Engineer: What is the target?

Analyst: It is the small subunit of molybdopterin converting factor from an unclassified Halobacteriales archaeon, or possibly one domain of it. The site spans a sheet face, neighbouring loops, a short helix and the C-terminal tail.

Engineer: The target sequence is: MRWKLFATLAETAGTSKLDVAADSAEPTLREAVDALLVAEPELETQLLDSEGELRSHIHLLCDGEDPFRAADGWETDVAAVDEIALFPPVTGG

The starting design, a 91-residue minibinder, is: SLEEMVESMIDELIEIFKYMRDKGREPDEDTIEKIAKAYLKEGIDLSDEFIELFERFFYDRTGIEVEVDPDLSDEEILKDMIRAILKYVNQ

Here is the predicted structure of the unmutated complex.
């Protein structure tokens, strides 16, 4: 899976772009995010709340589309997705 | 600071909407509502100062004069701000 990280997420990961191998031919979004966090564990507290849900201000886009609005959320099949983008919370203070 | 927060909101949304546009996507009204509710959940207060800063910083970046209706609910005010940013990106 190709990941695009913006702003403070890119600073934490040390890169704005990275490739993370999936262990499955038909990964869910949850599995893709879990693989990202194995590769970049420092992102976890920026991306997930204490319940393991995506933090409310994090914007996640699968090829520019929000899977929590337009697909099956965490259960979305991402096998055909070319790039997942992550935008961080507002940092004005 | 409030100034930094308003600037970051404008710049972040411009960046998100440019990314979506470059992928051939556009946010619908439900996505705009989701974004507005997320900002409110993070504790944004739509004071007169917030509104004035948005109008000034948006004009500084775009040359577009927007006039926010302060009598709307906070959610509706945010939606109008988000729509103005989206319109700028898609012009």
């Amino acid at each position: 899976m190709r990941w695009k990280l913006f702003a403070t997420l890119a600073e934490t990961a040390g890169t704005s772009k990275l490739d993370v191998a999936a262990d499955s031919a038909e990964p869910t979004l949850r599995e893709a995010v879990d693989a990202l966090l194995v590769a970049e564990p420092e992102l976890e507290t920026q991306l997930l709340d204490s319940e393991g849900e995506l933090r409310s201000h994090i914007h996640l886009l699968c090829d520019g589309e929000d899977p929590f609005r337009a697909a099956d959320g965490w259960e979305t099949d991402v096998a055909a997705v070319d790039e997942i983008a992550l935008f961080p919370p507002v940092t004005g203070g | 600071s409030l100034e930094e927060m308003v600037e970051s909101m404008i710049d972040e949304l411009i960046e998100i909407f440019k990314y979506m546009r470059d992928k051939g996507r556009e946010p619908d009204e439900d996505t705009i509502e989701k974004i507005a509710k997320a900002y409110l959940k993070e504790g944004i207060d739509l004071s007169d100062e917030f509104i004035e800063l948005f109008e000034r910083f948006f004009y500084d970046r775009t040359g577009i004069e927007v006039e926010v209706d302060p009598d709307l609910s906070d959610e509706e005010i945010l939606k109008d701000m988000i729509r103005a940013i989206l319109k700028y990106v898609n012009q």

What is our evidence?

Analyst: All structures and outcomes are computed by prediction, and none is measured. Each variant alters the binder and is compared with the incumbent, the best design so far.

Engineer: If the binder carries aspartate 30 to tyrosine, does binding get stronger?

Analyst: Yes, it is predicted to, and this becomes the incumbent. Asp30, in the second helix, forms a salt bridge with target Arg69. Tyr30 instead rests against target Asp66 and Arg69 and hydrogen-bonds to the backbone of Phe68 and Arg69. That broader fit probably outweighs the lost charge pair.

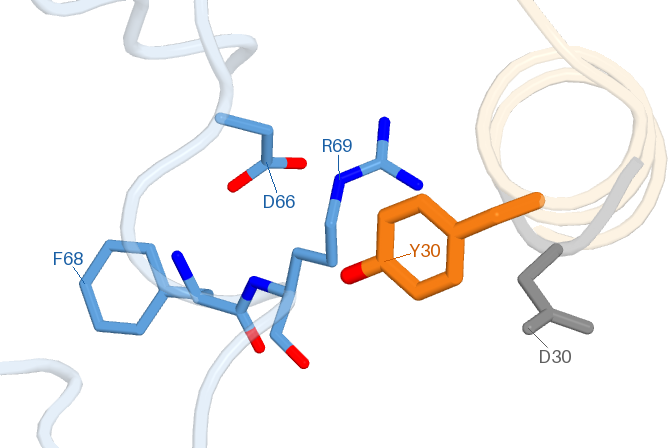
Aspartate 30 to tyrosine beside target Asp66, Phe68 and Arg69, with the old side chain gray, the new orange and target residues blue. Dashes in these pictures mark polar contacts in a single prediction; a bond that most other predictions lack is treated as absent in the text.

Engineer: Would aspartate 28 to glutamate, with isoleucine 35 to valine, disrupt binding?

Analyst: Yes, predicted binding suffers. Glu28 keeps the loop's salt bridge to target Arg69, but the shorter Val35 in the second helix hardly reaches target His59. Binder Tyr30 and Thr31 also lose contacts. Either substitution could be responsible.

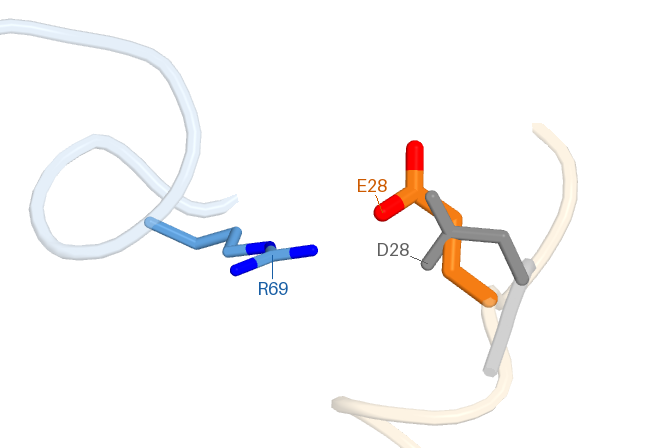
Aspartate 28 to glutamate beside target Arg69.

Engineer: After tyrosine 19 to glycine, how well does it bind?

Analyst: Far less well, the prediction says. From the first helix, Tyr19 covers target Phe6, Leu61, Ala85 and Phe87 and hydrogen-bonds to Glu83. With glycine, no reliable bound arrangement emerges, suggesting that the ring anchors the binder on this hydrophobic sheet.

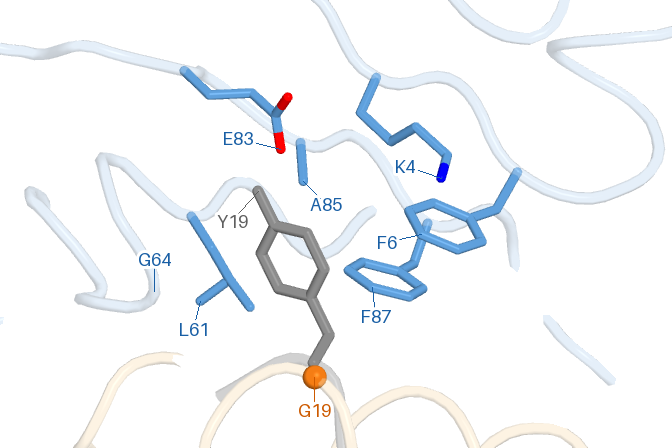
Tyrosine 19 to glycine, overlaid on the earlier pose, near target Phe6, Leu61 and Phe87.

Engineer: Would tyrosine 19 to histidine, with tyrosine 30 to leucine, outcompete the incumbent?

Analyst: No, it is expected to lose heavily. Again the binder has no dependable placement. The smaller, more polar histidine may suit the sheet poorly, and leucine's side chain cannot hydrogen-bond, but their effects are inseparable here.

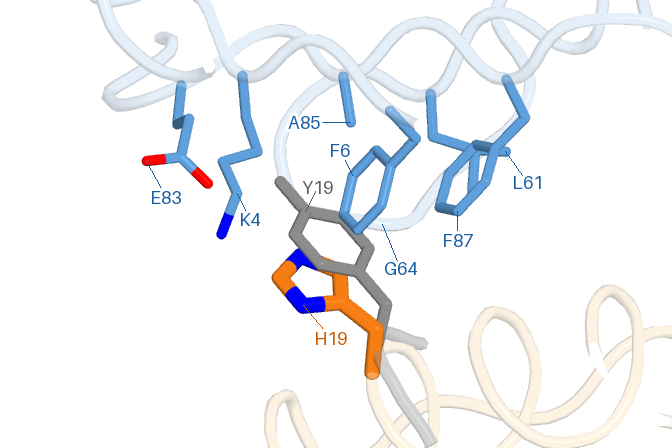
Tyrosine 19 to histidine, overlaid on the earlier pose, near target Phe6, Leu61 and Glu83.

Engineer: Do arginine 25 to lysine and isoleucine 35 to leucine strengthen binding?

Analyst: Yes, in the prediction, and both carry forward. Lys25, in the loop, still touches target Gly64 but gives up arginine's salt bridge to Glu65 and hydrogen bond to the Asp63 backbone. Leu35 meets target His59 as isoleucine does. These contacts do not explain the gain.

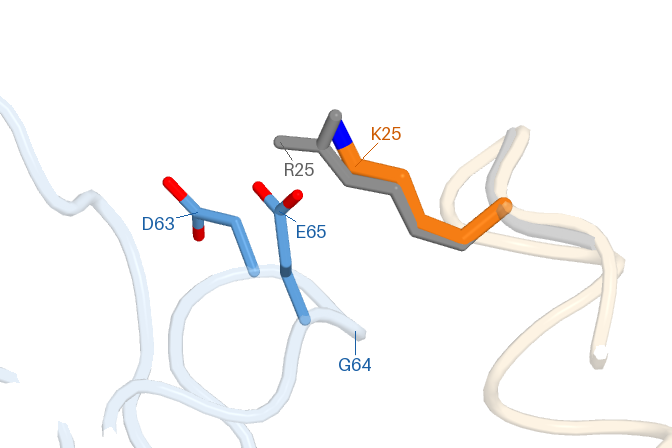
Arginine 25 to lysine beside target Asp63, Gly64 and Glu65.

Engineer: Would lysine 34 to phenylalanine disrupt binding?

Analyst: Yes, modelled binding weakens. This second-helix position trades a salt bridge with target Asp66 for contact with His59, apparently a poor exchange.

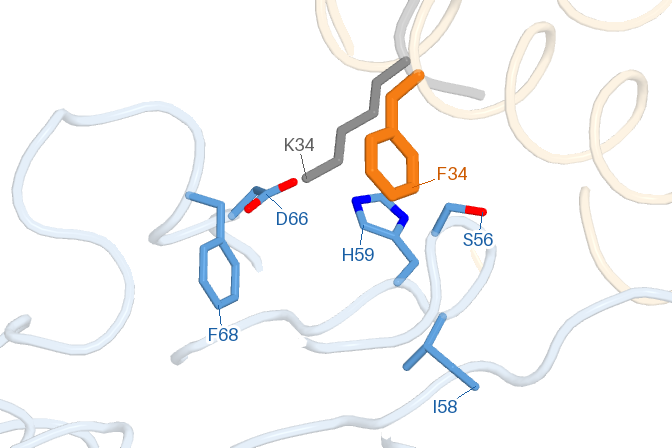
Lysine 34 to phenylalanine near target His59 and Asp66.

Engineer: How well does it bind after glutamate 12 to methionine and isoleucine 16 to phenylalanine?

Analyst: Better, by prediction, making this the incumbent. In the first helix, Glu12 touches target Val90, whereas Met12 lies against Phe87 and Pro88. Phe16 keeps isoleucine's contact with target Phe87 and adds His59 and Leu61, while binder Met9 picks up Val90. Fuller hydrophobic coverage is the likely reason, though neither substitution can take sole credit.

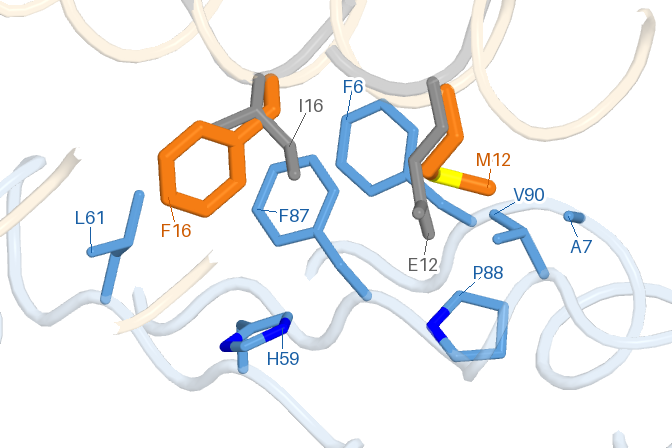
Glutamate 12 to methionine and isoleucine 16 to phenylalanine near target His59, Leu61, Phe87 and Pro88.

Engineer: Would glutamate 15 to lysine, with lysine 23 to asparagine, beat the incumbent?

Analyst: Plausibly not; their predicted binding is evenly matched, so the incumbent stays. Along the first helix, Lys15 leans on target Phe6, which glutamate only grazes. Asn23 loses the salt bridge to target Glu83 but also removes a positive charge near Arg2. Gains and losses may cancel.

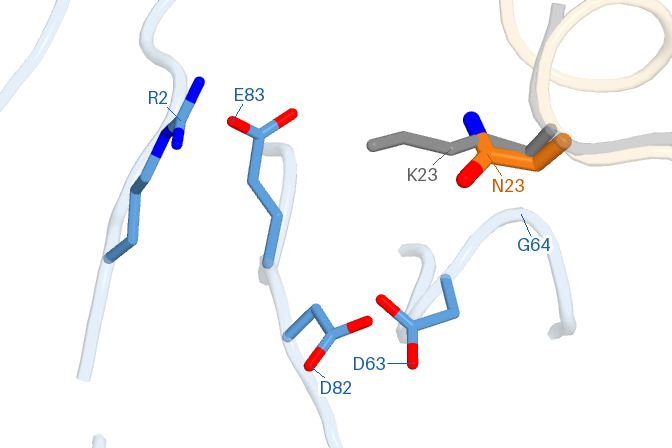
Lysine 23 to asparagine near target Arg2, Asp63, Gly64 and Glu83.

Engineer: With methionine 20 to phenylalanine and leucine 35 to threonine, does binding get stronger?

Analyst: No, it is predicted to weaken sharply. Phe20, in the first helix, still contacts target Leu61, while Thr35 replaces nonpolar contact with target His59 by a hydrogen bond. The ring may fit badly, or threonine may be too small and polar; the pair leaves that open.

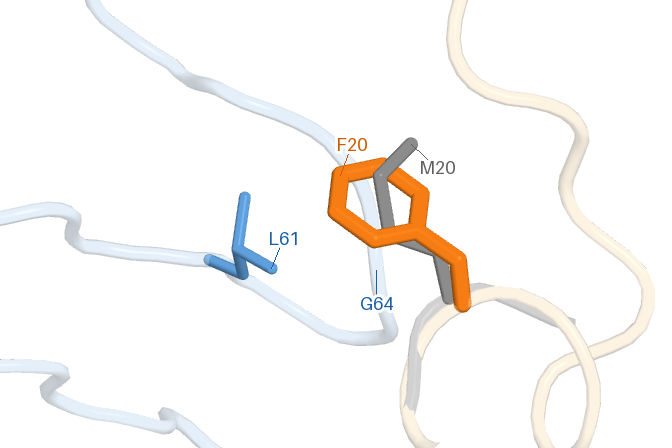
Methionine 20 to phenylalanine beside target Leu61 and Gly64.

Engineer: Would tyrosine 19 to phenylalanine, with lysine 23 to arginine, disrupt binding?

Analyst: No, computed binding looks undisturbed, and the incumbent remains. Phe19 loses the hydrogen bond to target Glu83 and the contact with Phe6, but still covers Leu61, Ala85 and Phe87. Arg23 preserves the salt bridge to Glu83. At least in this pairing, the ring seems to matter more than its hydroxyl.

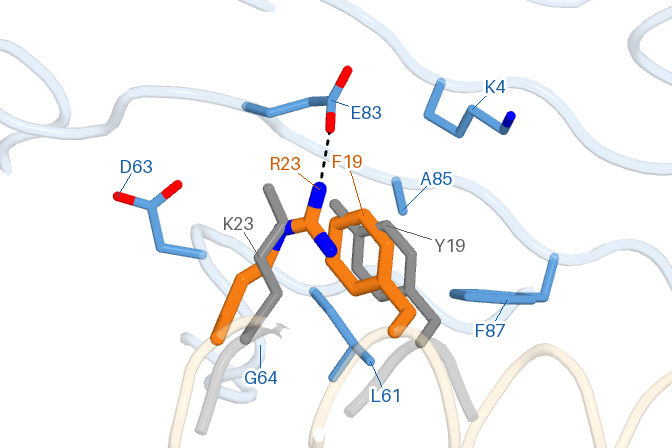
Tyrosine 19 to phenylalanine and lysine 23 to arginine near target Leu61, Glu83 and Phe87.

Engineer: How does it bind after glutamate 15 to proline?

Analyst: Less well, according to the prediction. Both residues only brush the target, yet binder Met9 loses target Val90 and binder Glu42 loses Pro89. Proline lacks the backbone hydrogen a helix needs, so it may distort the first helix.

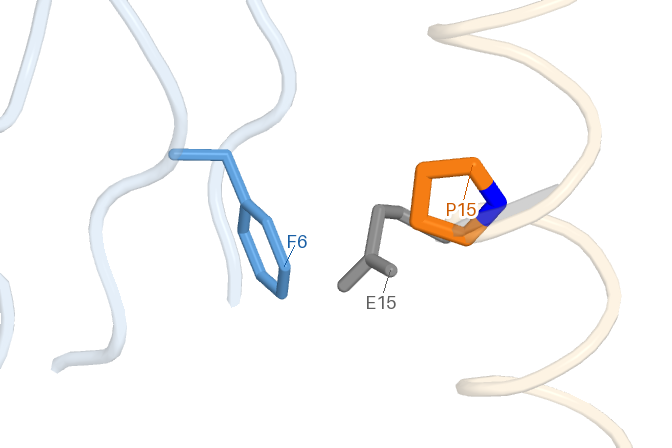
Glutamate 15 to proline near target Phe6.

Engineer: Would methionine 20 to glutamine outcompete the incumbent?

Analyst: No, it is expected to lose. Gln20 still touches target Leu61 and adds a hydrogen bond to the Gly64 backbone. That may not repay the cost of stripping water from an amide beside leucine.

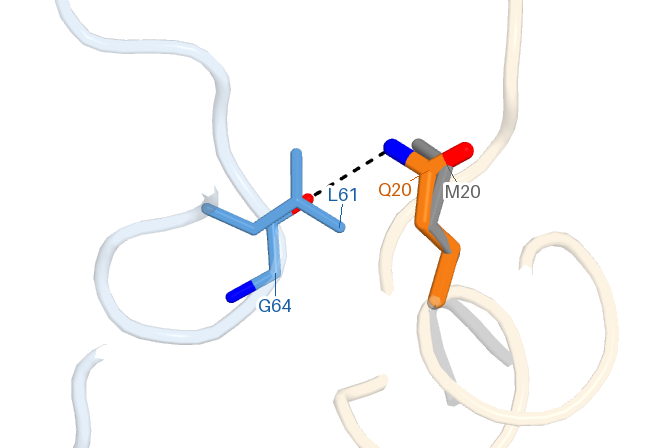
Methionine 20 to glutamine beside target Leu61 and Gly64.

Engineer: Does glutamate 42 to methionine strengthen binding?

Analyst: Yes, modelled binding improves, and the substitution is kept. Both side chains reach from the second helix to target His57 and Pro89, where an uncharged one plausibly sits more comfortably. Contacts with the target's tail also shift: binder Met9 and Tyr39 release Val90, while binder Ser8 meets it and hydrogen-bonds to Thr91, including backbone to backbone.

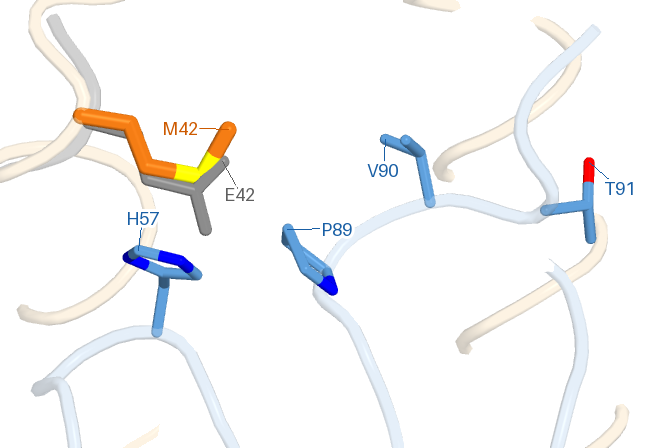
Glutamate 42 to methionine near target His57, Pro89, Val90 and Thr91.

Engineer: Would lysine 34 to arginine disrupt binding?

Analyst: Yes, predicted binding declines. The salt bridge to target Asp66 survives, so charge alone seems insufficient. Binder Ser8 loses its backbone hydrogen bond to target Thr91, though the contacts do not show why.

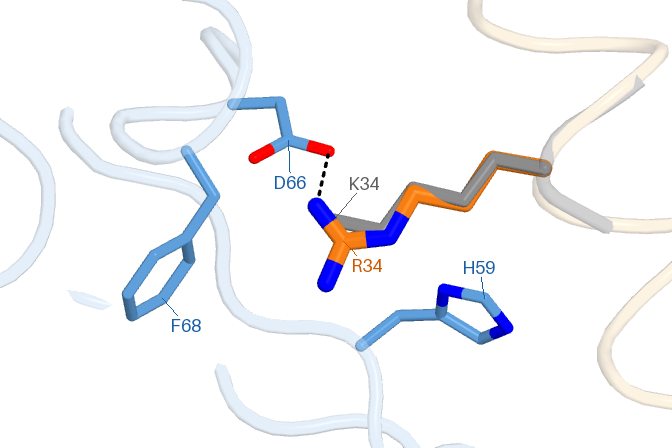
Lysine 34 to arginine near target His59, Asp66 and Phe68.

Engineer: After phenylalanine 57 to leucine, how well does it bind?

Analyst: About as well as before, by prediction, so the incumbent stands. Neither residue at this third-helix position makes lasting contact with the target.

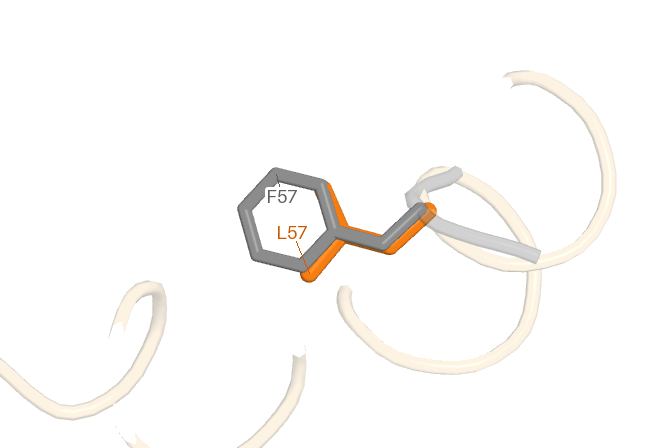
Phenylalanine 57 to leucine, with no target residue close enough to draw.

Engineer: Would serine 8 to threonine beat the incumbent?

Analyst: No, it is predicted to lose. Thr8 keeps target Val90 and a hydrogen bond to the Thr91 backbone, but loses the backbone-to-backbone pairing. Binder Met12 leaves target Phe87, Pro89 and Val90, although binder Tyr39 and Met42 gain Val90. The extra methyl on the first helix may nudge the tail aside.

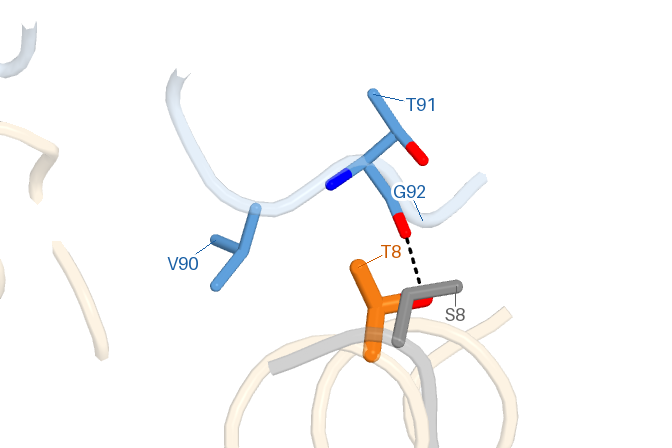
Serine 8 to threonine beside target Val90, Thr91 and Gly92.

Engineer: Which design is best overall?

Analyst: The one carrying Met12, Phe16, Lys25, Tyr30, Leu35 and Met42. Its modelled interface is confident, and its predicted binding is far better than the starting design's.

Its sequence is: SLEEMVESMIDMLIEFFKYMRDKGKEPDEYTIEKLAKAYLKMGIDLSDEFIELFERFFYDRTGIEVEVDPDLSDEEILKDMIRAILKYVNQ

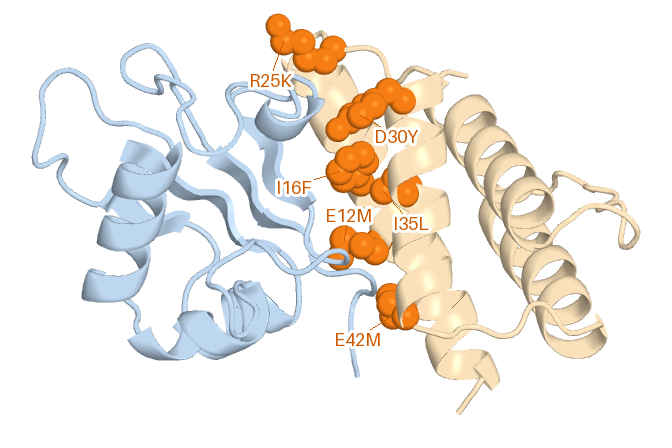
The final complex, with the target pale blue, the binder pale orange and side chains that differ from the start as orange spheres.

Engineer: What does this target want from a binder?

Analyst: The predictions favor hydrophobic coverage of the sheet around target His59, Leu61 and Phe87: tyrosine or perhaps phenylalanine at binder position 19, supported by Phe16, Met20 and Leu35. Toward the target's tail, they favor binder Met12, Met42 and a small, hydrogen-bonding Ser8. At the charged rim, they favor binder Tyr30 against target Arg69 and binder Lys34 paired with Asp66. Support for Met12, Phe16 and Leu35 comes only from paired substitutions.

They disfavor removing the ring at binder position 19, proline at 15, glutamine at 20, threonine at 8, and phenylalanine or arginine at 34. Smaller side chains at 35 are also suspect, though they appear only alongside other substitutions.